The starting design was a 94-residue helical minibinder that sat against the ThiS protein of Gammaproteobacteria, mainly through its second and fourth helices. Every structure and binding outcome here was predicted by computation rather than measured.

Target: MPSLQRIVTCTTEGAATVLMTIYLNQQAIQTDISSSLFHLHAQLSLPSQGCVFSLNGQVVPRSEWQHTKLNSGDEISLFQAIAGG

Starting design: SEELSDEEIEEMVKSSIALVKDPKFKDAKLLEDDKIAILKEIMMHMALLLSYFEDRKELEKLIERVAKKNNIEGDGEELYDLMAKYFTEFMKNQ

Structure prediction before any mutation:
Amino acid sequence: MPSLQRIVTCTTEGAATVLMTIYLNQQAIQTDISSSLFHLHAQLSLPSQGCVFSLNGQVVPRSEWQHTKLNSGDEISLFQAIAGG
Amino acid sequence: SEELSDEEIEEMVKSSIALVKDPKFKDAKLLEDDKIAILKEIMMHMALLLSYFEDRKELEKLIERVAKKNNIEGDGEELYDLMAKYFTEFMKNQ
């Protein structure tokens, strides 16, 4: 698997996207360099309810996602609480 | 149903804060395999609590009320931090 820290993806839509590497559940992934937790949640196509994010060891409540900017190398944990079980 | 009754929420809070205060479960990283199954159920409760309350202050207030009702030491902020830290450590070790 190539290192995501060194990949800059240029889209065919006419604009270069600058990506950074973050670690989601210990797996390196790429996200836009300007991403917040709100953007990451949307990027991952997650349900509107039942998601818990922690950023660098701290749970981030949903009201703070939009203003929680991500940085390269951030460690993010995602847990999905599924109702009915 | 994704809607939880007040009684269900209070029981989830009680079990969650009781777990994080229990010496047998103090370090989630070192738990035995058979205790992990029990922990996963309570971690689901913690996840529901952490995702249900958009603002942490609402959950802190509920935690403090339930702790006092059940004679569990700690204020709401302290117990929230313990629960959130415990939950985060569990997520990292999955």
């Amino acid at each position: 698997m190539p290192s995501l820290q060194r990949i800059v993806t240029c889209t065919t839509e006419g604009a270069a996207t600058v990506l950074m590497t973050i670690y989601l559940n210990q797996q390196a992934i790429q996200t836009d360099i300007s991403s917040s937790l709100f953007h990451l949640h949307a990027q991952l196509s997650l349900p509107s309810q039942g998601c818990v994010f922690s950023l660098n060891g701290q749970v981030v409540p949903r009201s703070e996602w939009q203003h929680t900017k991500l940085n390269s190398g951030d460690e993010i944990s995602l847990f999905q609480a599924i109702a009915g079980g | 149903s994704e809607e939880l009754s007040d009684e269900e929420i209070e029981e989830m809070v009680k079990s969650s804060i009781a777990l994080v205060k229990d010496p047998k479960f103090k370090d989630a990283k070192l738990l035995e395999d058979d205790k992990i199954a029990i922990l996963k159920e309570i971690m689901m409760h913690m996840a529901l609590l952490l995702s249900y309350f958009e603002d942490r202050k609402e959950l802190e207030k509920l935690i403090e009320r339930v702790a006092k009702k059940n004679n569990i030491e700690g204020d709401g902020e302290e117990l929230y931090d313990l629960m959130a830290k415990y939950f985060t450590e569990f997520m990292k070790n999955q």

On the binder's helix 2, Met44 and Ala47 lay against target Phe79 and Ala81, while Leu48, Leu50 and Ser51 met target Ala81, Val52 and Gly50, respectively. Binder Glu54, in the next loop, touched target Arg62 and hydrogen-bonded to Ser63, and Arg56 of helix 3 rested on target Pro61. From helix 4, Ala84 met target Val59, Phe87 covered Val52 and Phe79, Thr88 touched Gly57, and Met91 lay along Ser77 to Phe79. Binder Lys92 made a backbone hydrogen bond to target Gln26.

Trial 1, p.Thr88Phe, was computed to bind more weakly than the starting design, which served as the template (the best design so far). Binder Thr88 had rested on target Gly57, but the variant could not be placed reliably. An aromatic ring may have been too bulky so close to the target's backbone.

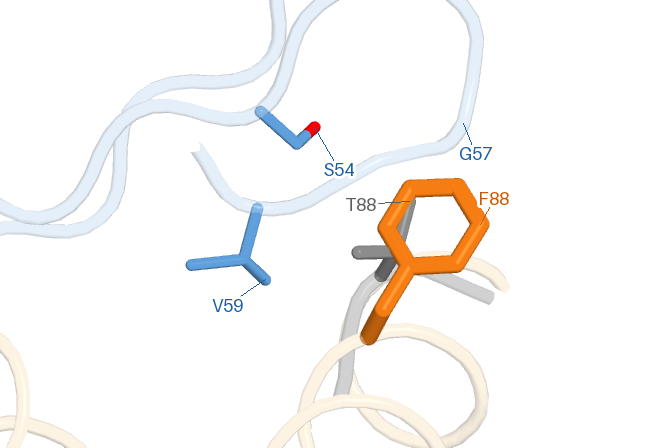
The p.Thr88Phe change, with the old side chain in gray, the new one in orange, and target Ser54, Gly57 and Val59 in blue. Each close-up shows one of several predicted models, with close polar atoms joined by dashes; the text follows the consensus of the predictions, so the two can differ.

In trial 2, the model rated p.Ser51Ala about as good a binder as the template, which was retained. Alanine sat on target Gly50 as serine had, suggesting that the hydroxyl was dispensable.

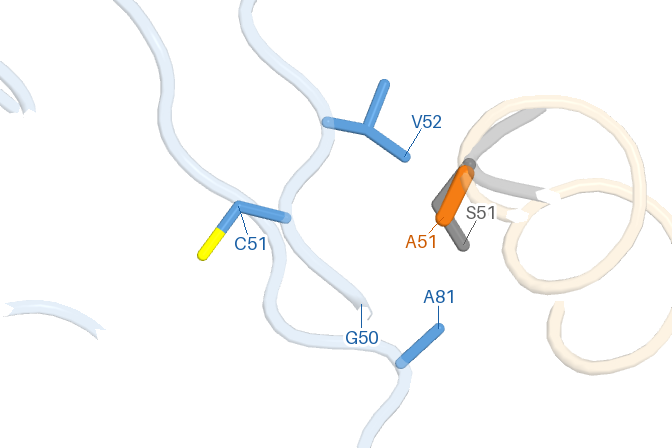
The p.Ser51Ala change with target Gly50, Cys51, Val52 and Ala81.

With p.Glu2Leu in trial 3, predicted engagement was enhanced, and the variant became the template. Glu2, in the binder's N-terminal loop, had only grazed target Gln49, and leucine found no lasting partner. The contacts did not explain the gain.

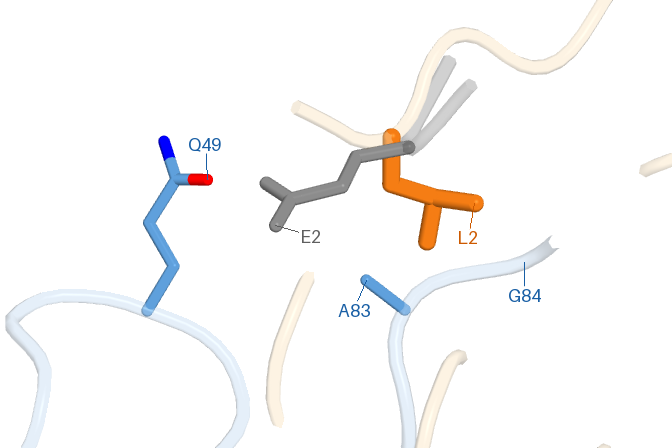
The p.Glu2Leu change with target Gln49, Ala83 and Gly84.

In trial 4, p.Leu50Ile likely disfavored complex formation. Binder Leu50 had reached both Val52 and Val59 of the target, whereas isoleucine reached only Val52. Moving the branch nearer the backbone apparently left this hydrophobic patch less well covered.

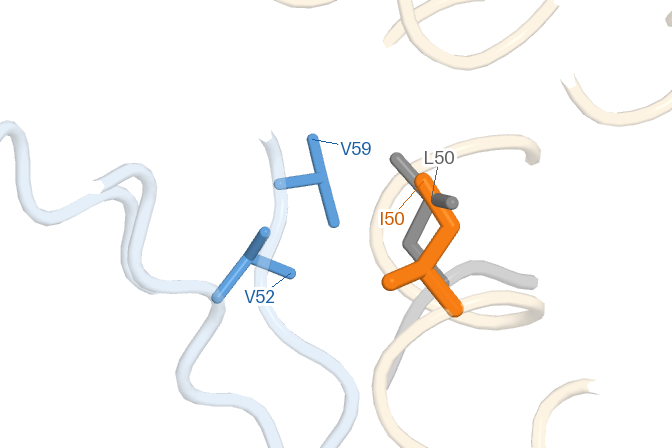
The p.Leu50Ile change with target Val52 and Val59.

For p.Phe90His in trial 5, predicted binding strength stayed about level, and the change was not kept. Binder Phe90 had leaned on target Phe79, while histidine made no consistent contact. That aromatic pairing seemed to contribute little.

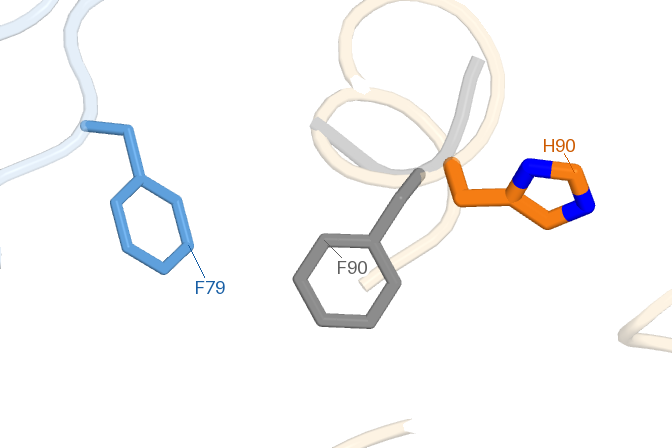
The p.Phe90His change with target Phe79.

Trial 6, p.Ser51Thr, was computed to bind far more weakly than the template. Serine had fitted against target Gly50, but threonine gave no dependable arrangement of the complex. Since alanine was tolerated, the likely cause was threonine's extra methyl group crowding the target's backbone.

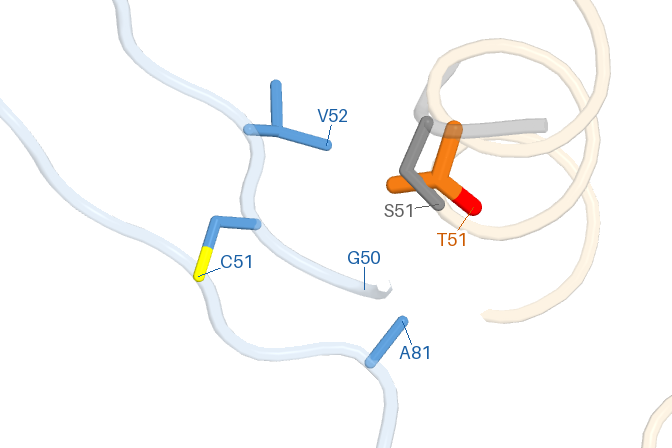
The p.Ser51Thr change with target Gly50, Cys51, Val52 and Ala81.

In trial 7, the model rated p.Arg56Glu a much weaker binder than the template. Binder Arg56 had lain against target Pro61, and with glutamate the binder's placement became uncertain. The shorter reach, the reversed charge or both could have been responsible.

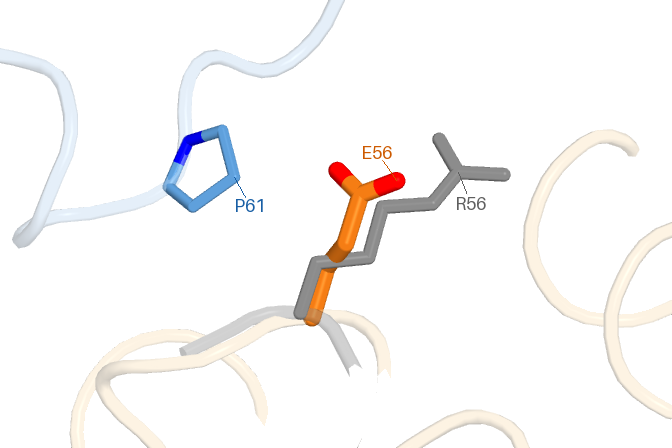
The p.Arg56Glu change with target Pro61.

With p.Leu48Ala in trial 8, predicted engagement was impaired. Binder Leu48 had covered target Ala81, which alanine scarcely reached. Such a small target side chain probably needed a longer nonpolar partner to close the gap.

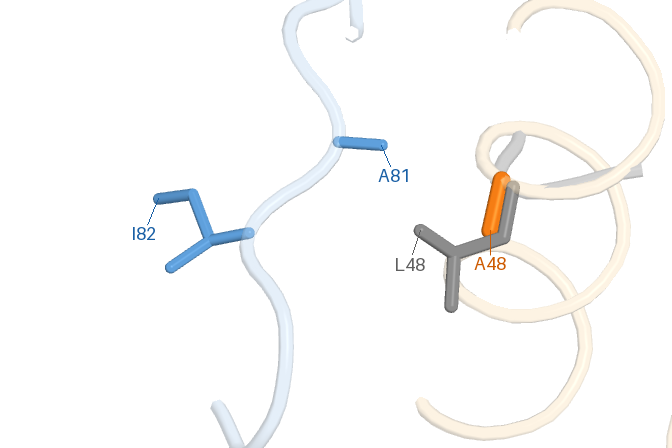
The p.Leu48Ala change with target Ala81 and Ile82.

In trial 9, p.Arg56Val likely disfavored complex formation. Arginine's contact with target Pro61 gave way to a poorly defined complex. Valine brought no negative charge, so repulsion alone could not account for the losses at this position.

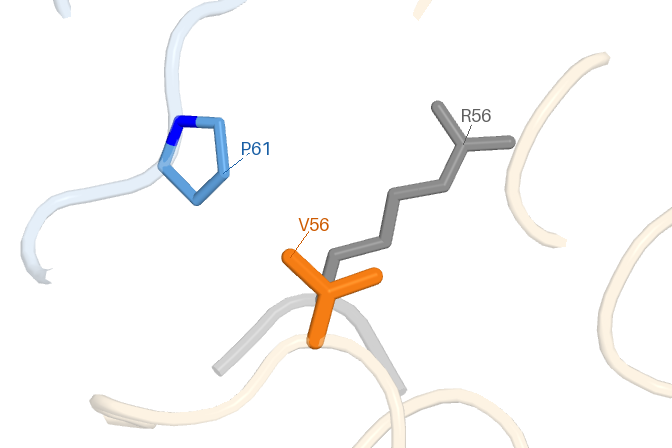
The p.Arg56Val change with target Pro61.

For p.Arg56Trp in trial 10, predicted binding strength shrank. Aromatic rings often stack on proline, yet replacing the arginine beside target Pro61 gave no reliable binding mode. Taken with glutamate and valine, this suggested that arginine's flexible length or positive charge mattered more than bulk.

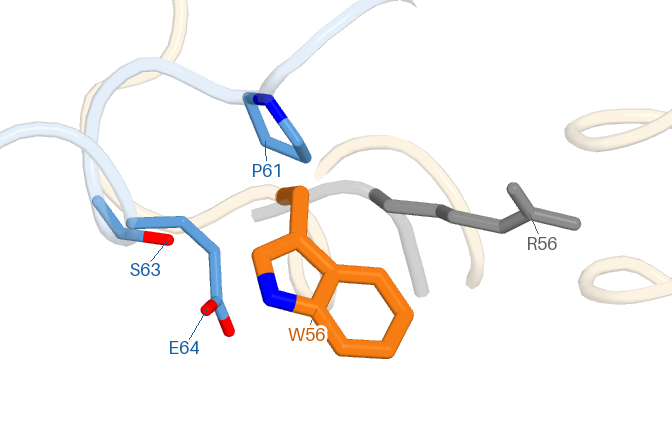
The p.Arg56Trp change with target Pro61, Ser63 and Glu64.

Trial 11, p.Phe87Ile, gave weaker computed binding. Binder Phe87 had bridged the target's strand residues Val52 and Phe79, and the variant had no trustworthy placement. Isoleucine was still hydrophobic but presumably lacked the ring's span.

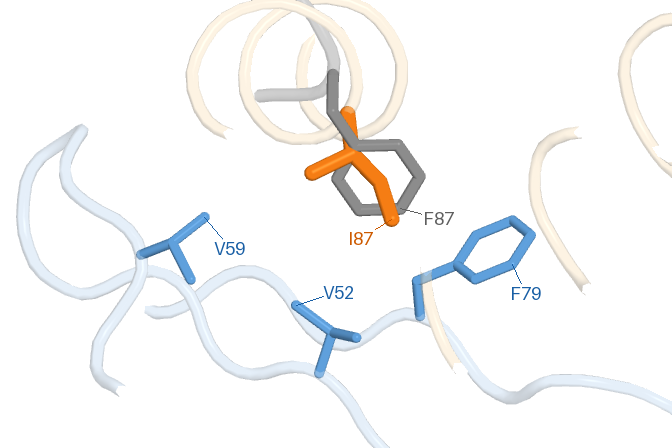
The p.Phe87Ile change with target Val52, Val59 and Phe79.

In trial 12, p.Ser51Tyr was by the model's reckoning a far weaker binder than the template. Serine's close approach to target Gly50 was replaced by an uncertain fit, consistent with a space too tight for a ring.

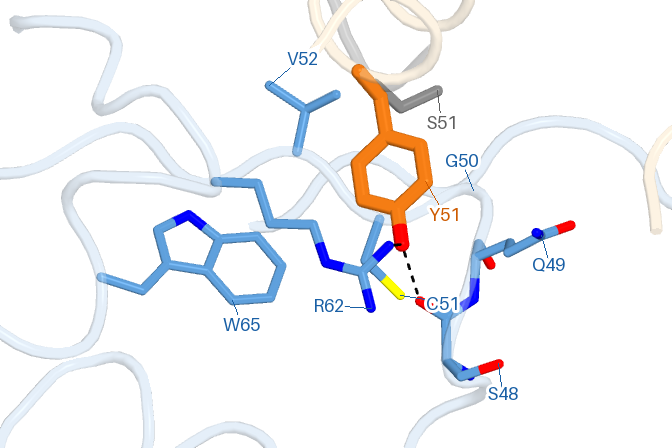
The p.Ser51Tyr change with target Ser48 to Val52, Arg62 and Trp65.

With p.Tyr80Arg in trial 13, predicted engagement was severely impaired. Tyr80, on binder helix 4, had only brushed target Val59 and Pro61, yet the variant could not be positioned with confidence. Such light contacts did not explain the loss; the tyrosine may have supported the binder's own fold.

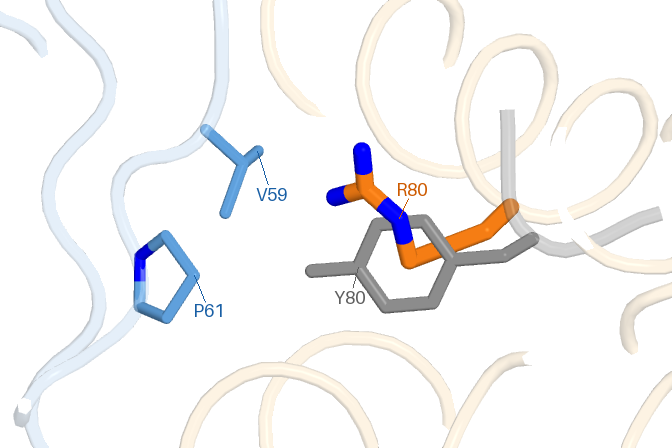
The p.Tyr80Arg change with target Val59 and Pro61.

In trial 14, p.Phe87Met was predicted to disfavor complex formation strongly. Without the ring across target Val52 and Phe79, no well-defined complex emerged. Both flexible methionine and branched isoleucine had now fallen short, pointing to a need for a flat aromatic surface.

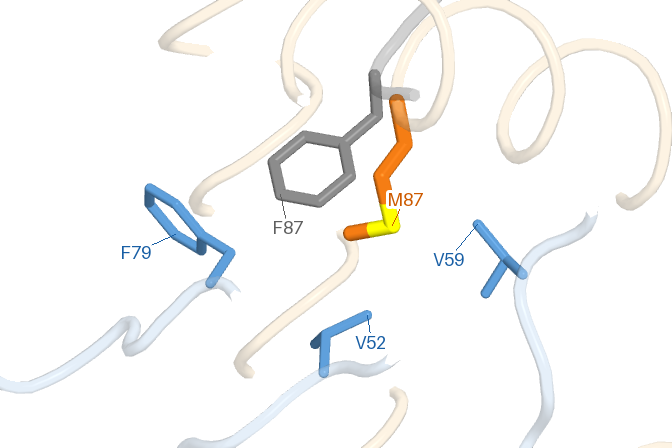
The p.Phe87Met change with target Val52, Val59 and Phe79.

For p.Met44Gln in trial 15, predicted binding strength roughly persisted, and the template stood. Binder Met44 had touched target Phe79, Ala81 and Ile82. Glutamine gave up Ala81, kept the others and hydrogen-bonded to the Ile82 backbone, while binder Leu2 gained a backbone hydrogen bond to target Gln49. The polar gains may have merely offset lost packing.

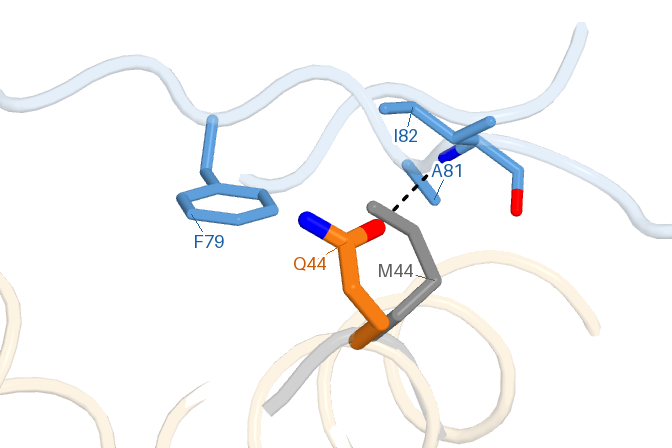
The p.Met44Gln change with target Phe79, Ala81 and Ile82.

Trial 16, p.Leu62Val, gave tighter computed binding, and the change joined p.Glu2Leu in the template. Neither residue at this position on binder helix 3 made sustained contact with the target, so the contacts offered no explanation. An adjustment in the binder's own packing was one possibility.

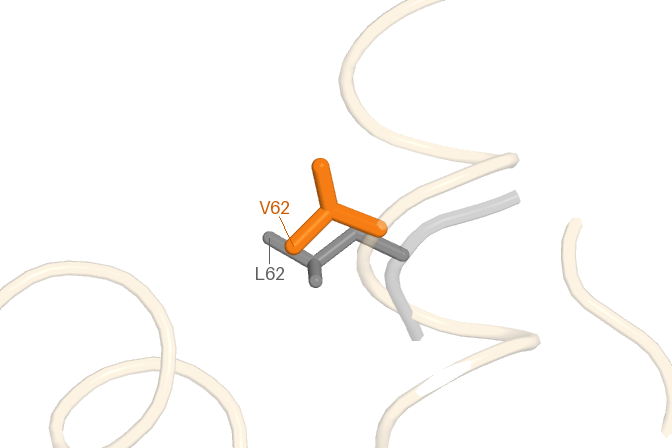
The p.Leu62Val change, with no target residue near enough to be drawn.

In trial 17, the model rated p.Glu54Asp about equal to the template, and it was not adopted. Aspartate preserved the binder loop's backbone hydrogen bonding to target Ser63 and replaced packing against Arg62 with a salt bridge. Binder Ser51 also gained a backbone hydrogen bond to target Arg62. The new charge pair apparently added little, perhaps because water competed for it.

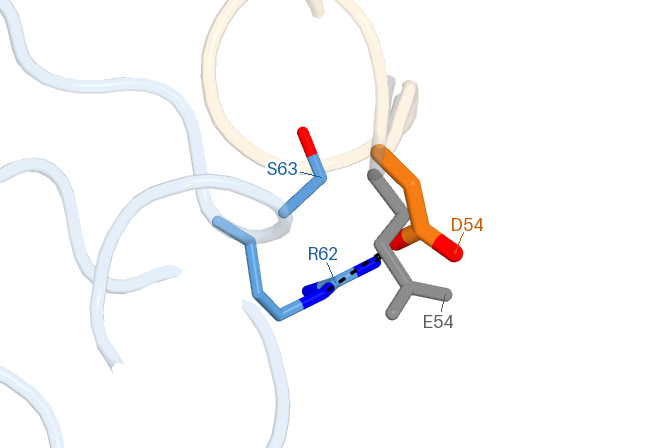
The p.Glu54Asp change with target Arg62 and Ser63.

With p.Ser51Phe in trial 18, predicted engagement was greatly impaired. Serine had touched only target Gly50, whereas phenylalanine also reached Gln49, Cys51 and Arg62. In light of threonine and tyrosine, the wider contact probably reflected crowding rather than a better fit.

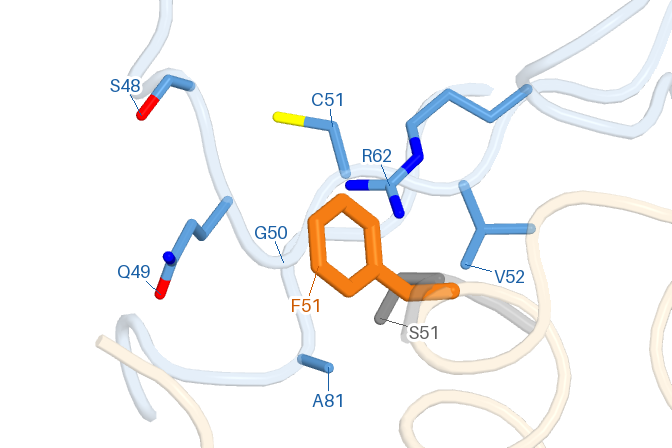
The p.Ser51Phe change with target Ser48 to Val52, Arg62 and Ala81.

In trial 19, p.Met44Asn was predicted to favor complex formation strongly and was carried forward. Asparagine gave up methionine's contacts with target Phe79 and Ala81, stayed against Ile82 and hydrogen-bonded to its backbone. Elsewhere, binder Leu2 settled on target Gln49, while binder Arg56 and Ala84 lost contact with target Pro61 and Val59, respectively. Glutamine had also bonded to Ile82 without a net gain, so the shorter amide may have offered better geometry or let the binder sit differently.

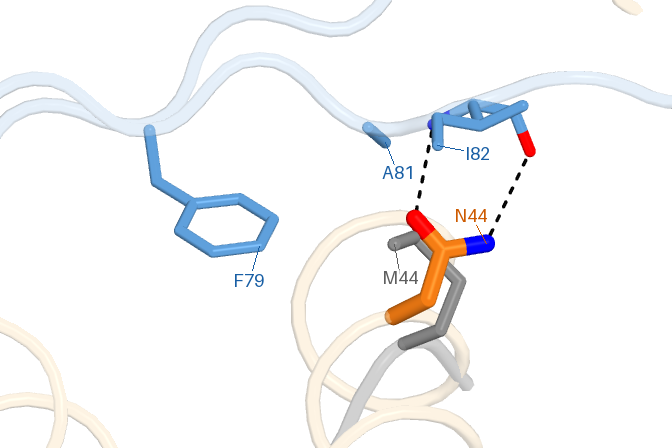
The p.Met44Asn change with target Phe79, Ala81 and Ile82.

The best design overall was p.Glu2Leu + p.Met44Asn + p.Leu62Val. It ranked far above the start in predicted binding, and its interface was modelled with confidence.

Final design: SLELSDEEIEEMVKSSIALVKDPKFKDAKLLEDDKIAILKEIMNHMALLLSYFEDRKELEKVIERVAKKNNIEGDGEELYDLMAKYFTEFMKNQ

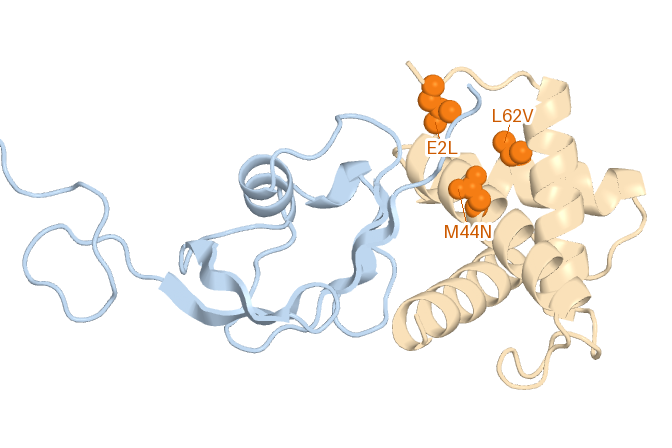
The whole final complex, with the target in pale blue, the binder in pale orange and the side chains that differ from the start as orange spheres.

Overall, the predictions favored a binder that covered target Val52, Val59, Phe79 and Ala81 with well-shaped nonpolar side chains: phenylalanine at binder position 87 and leucines at 48 and 50. Binder Ala47 and Met91 also lined the interface but were never varied. Binder position 51, opposite target Gly50, was best kept as small as serine or alanine. Around this packing, the predictions favored asparagine at 44, bonded to the backbone of target Ile82, and accepted either acidic residue at 54, beside target Arg62 and Ser63. They also preferred binder Leu2, Arg56, Val62 and Tyr80, for reasons the contacts did not settle, and tolerated histidine at 90.

The changes to avoid, by these predictions, were branching or bulk at binder position 51, aliphatic replacements for the ring at 87, reduced reach at 48 or 50, a large ring at 88, arginine at 80, and replacement of Arg56, especially by glutamate.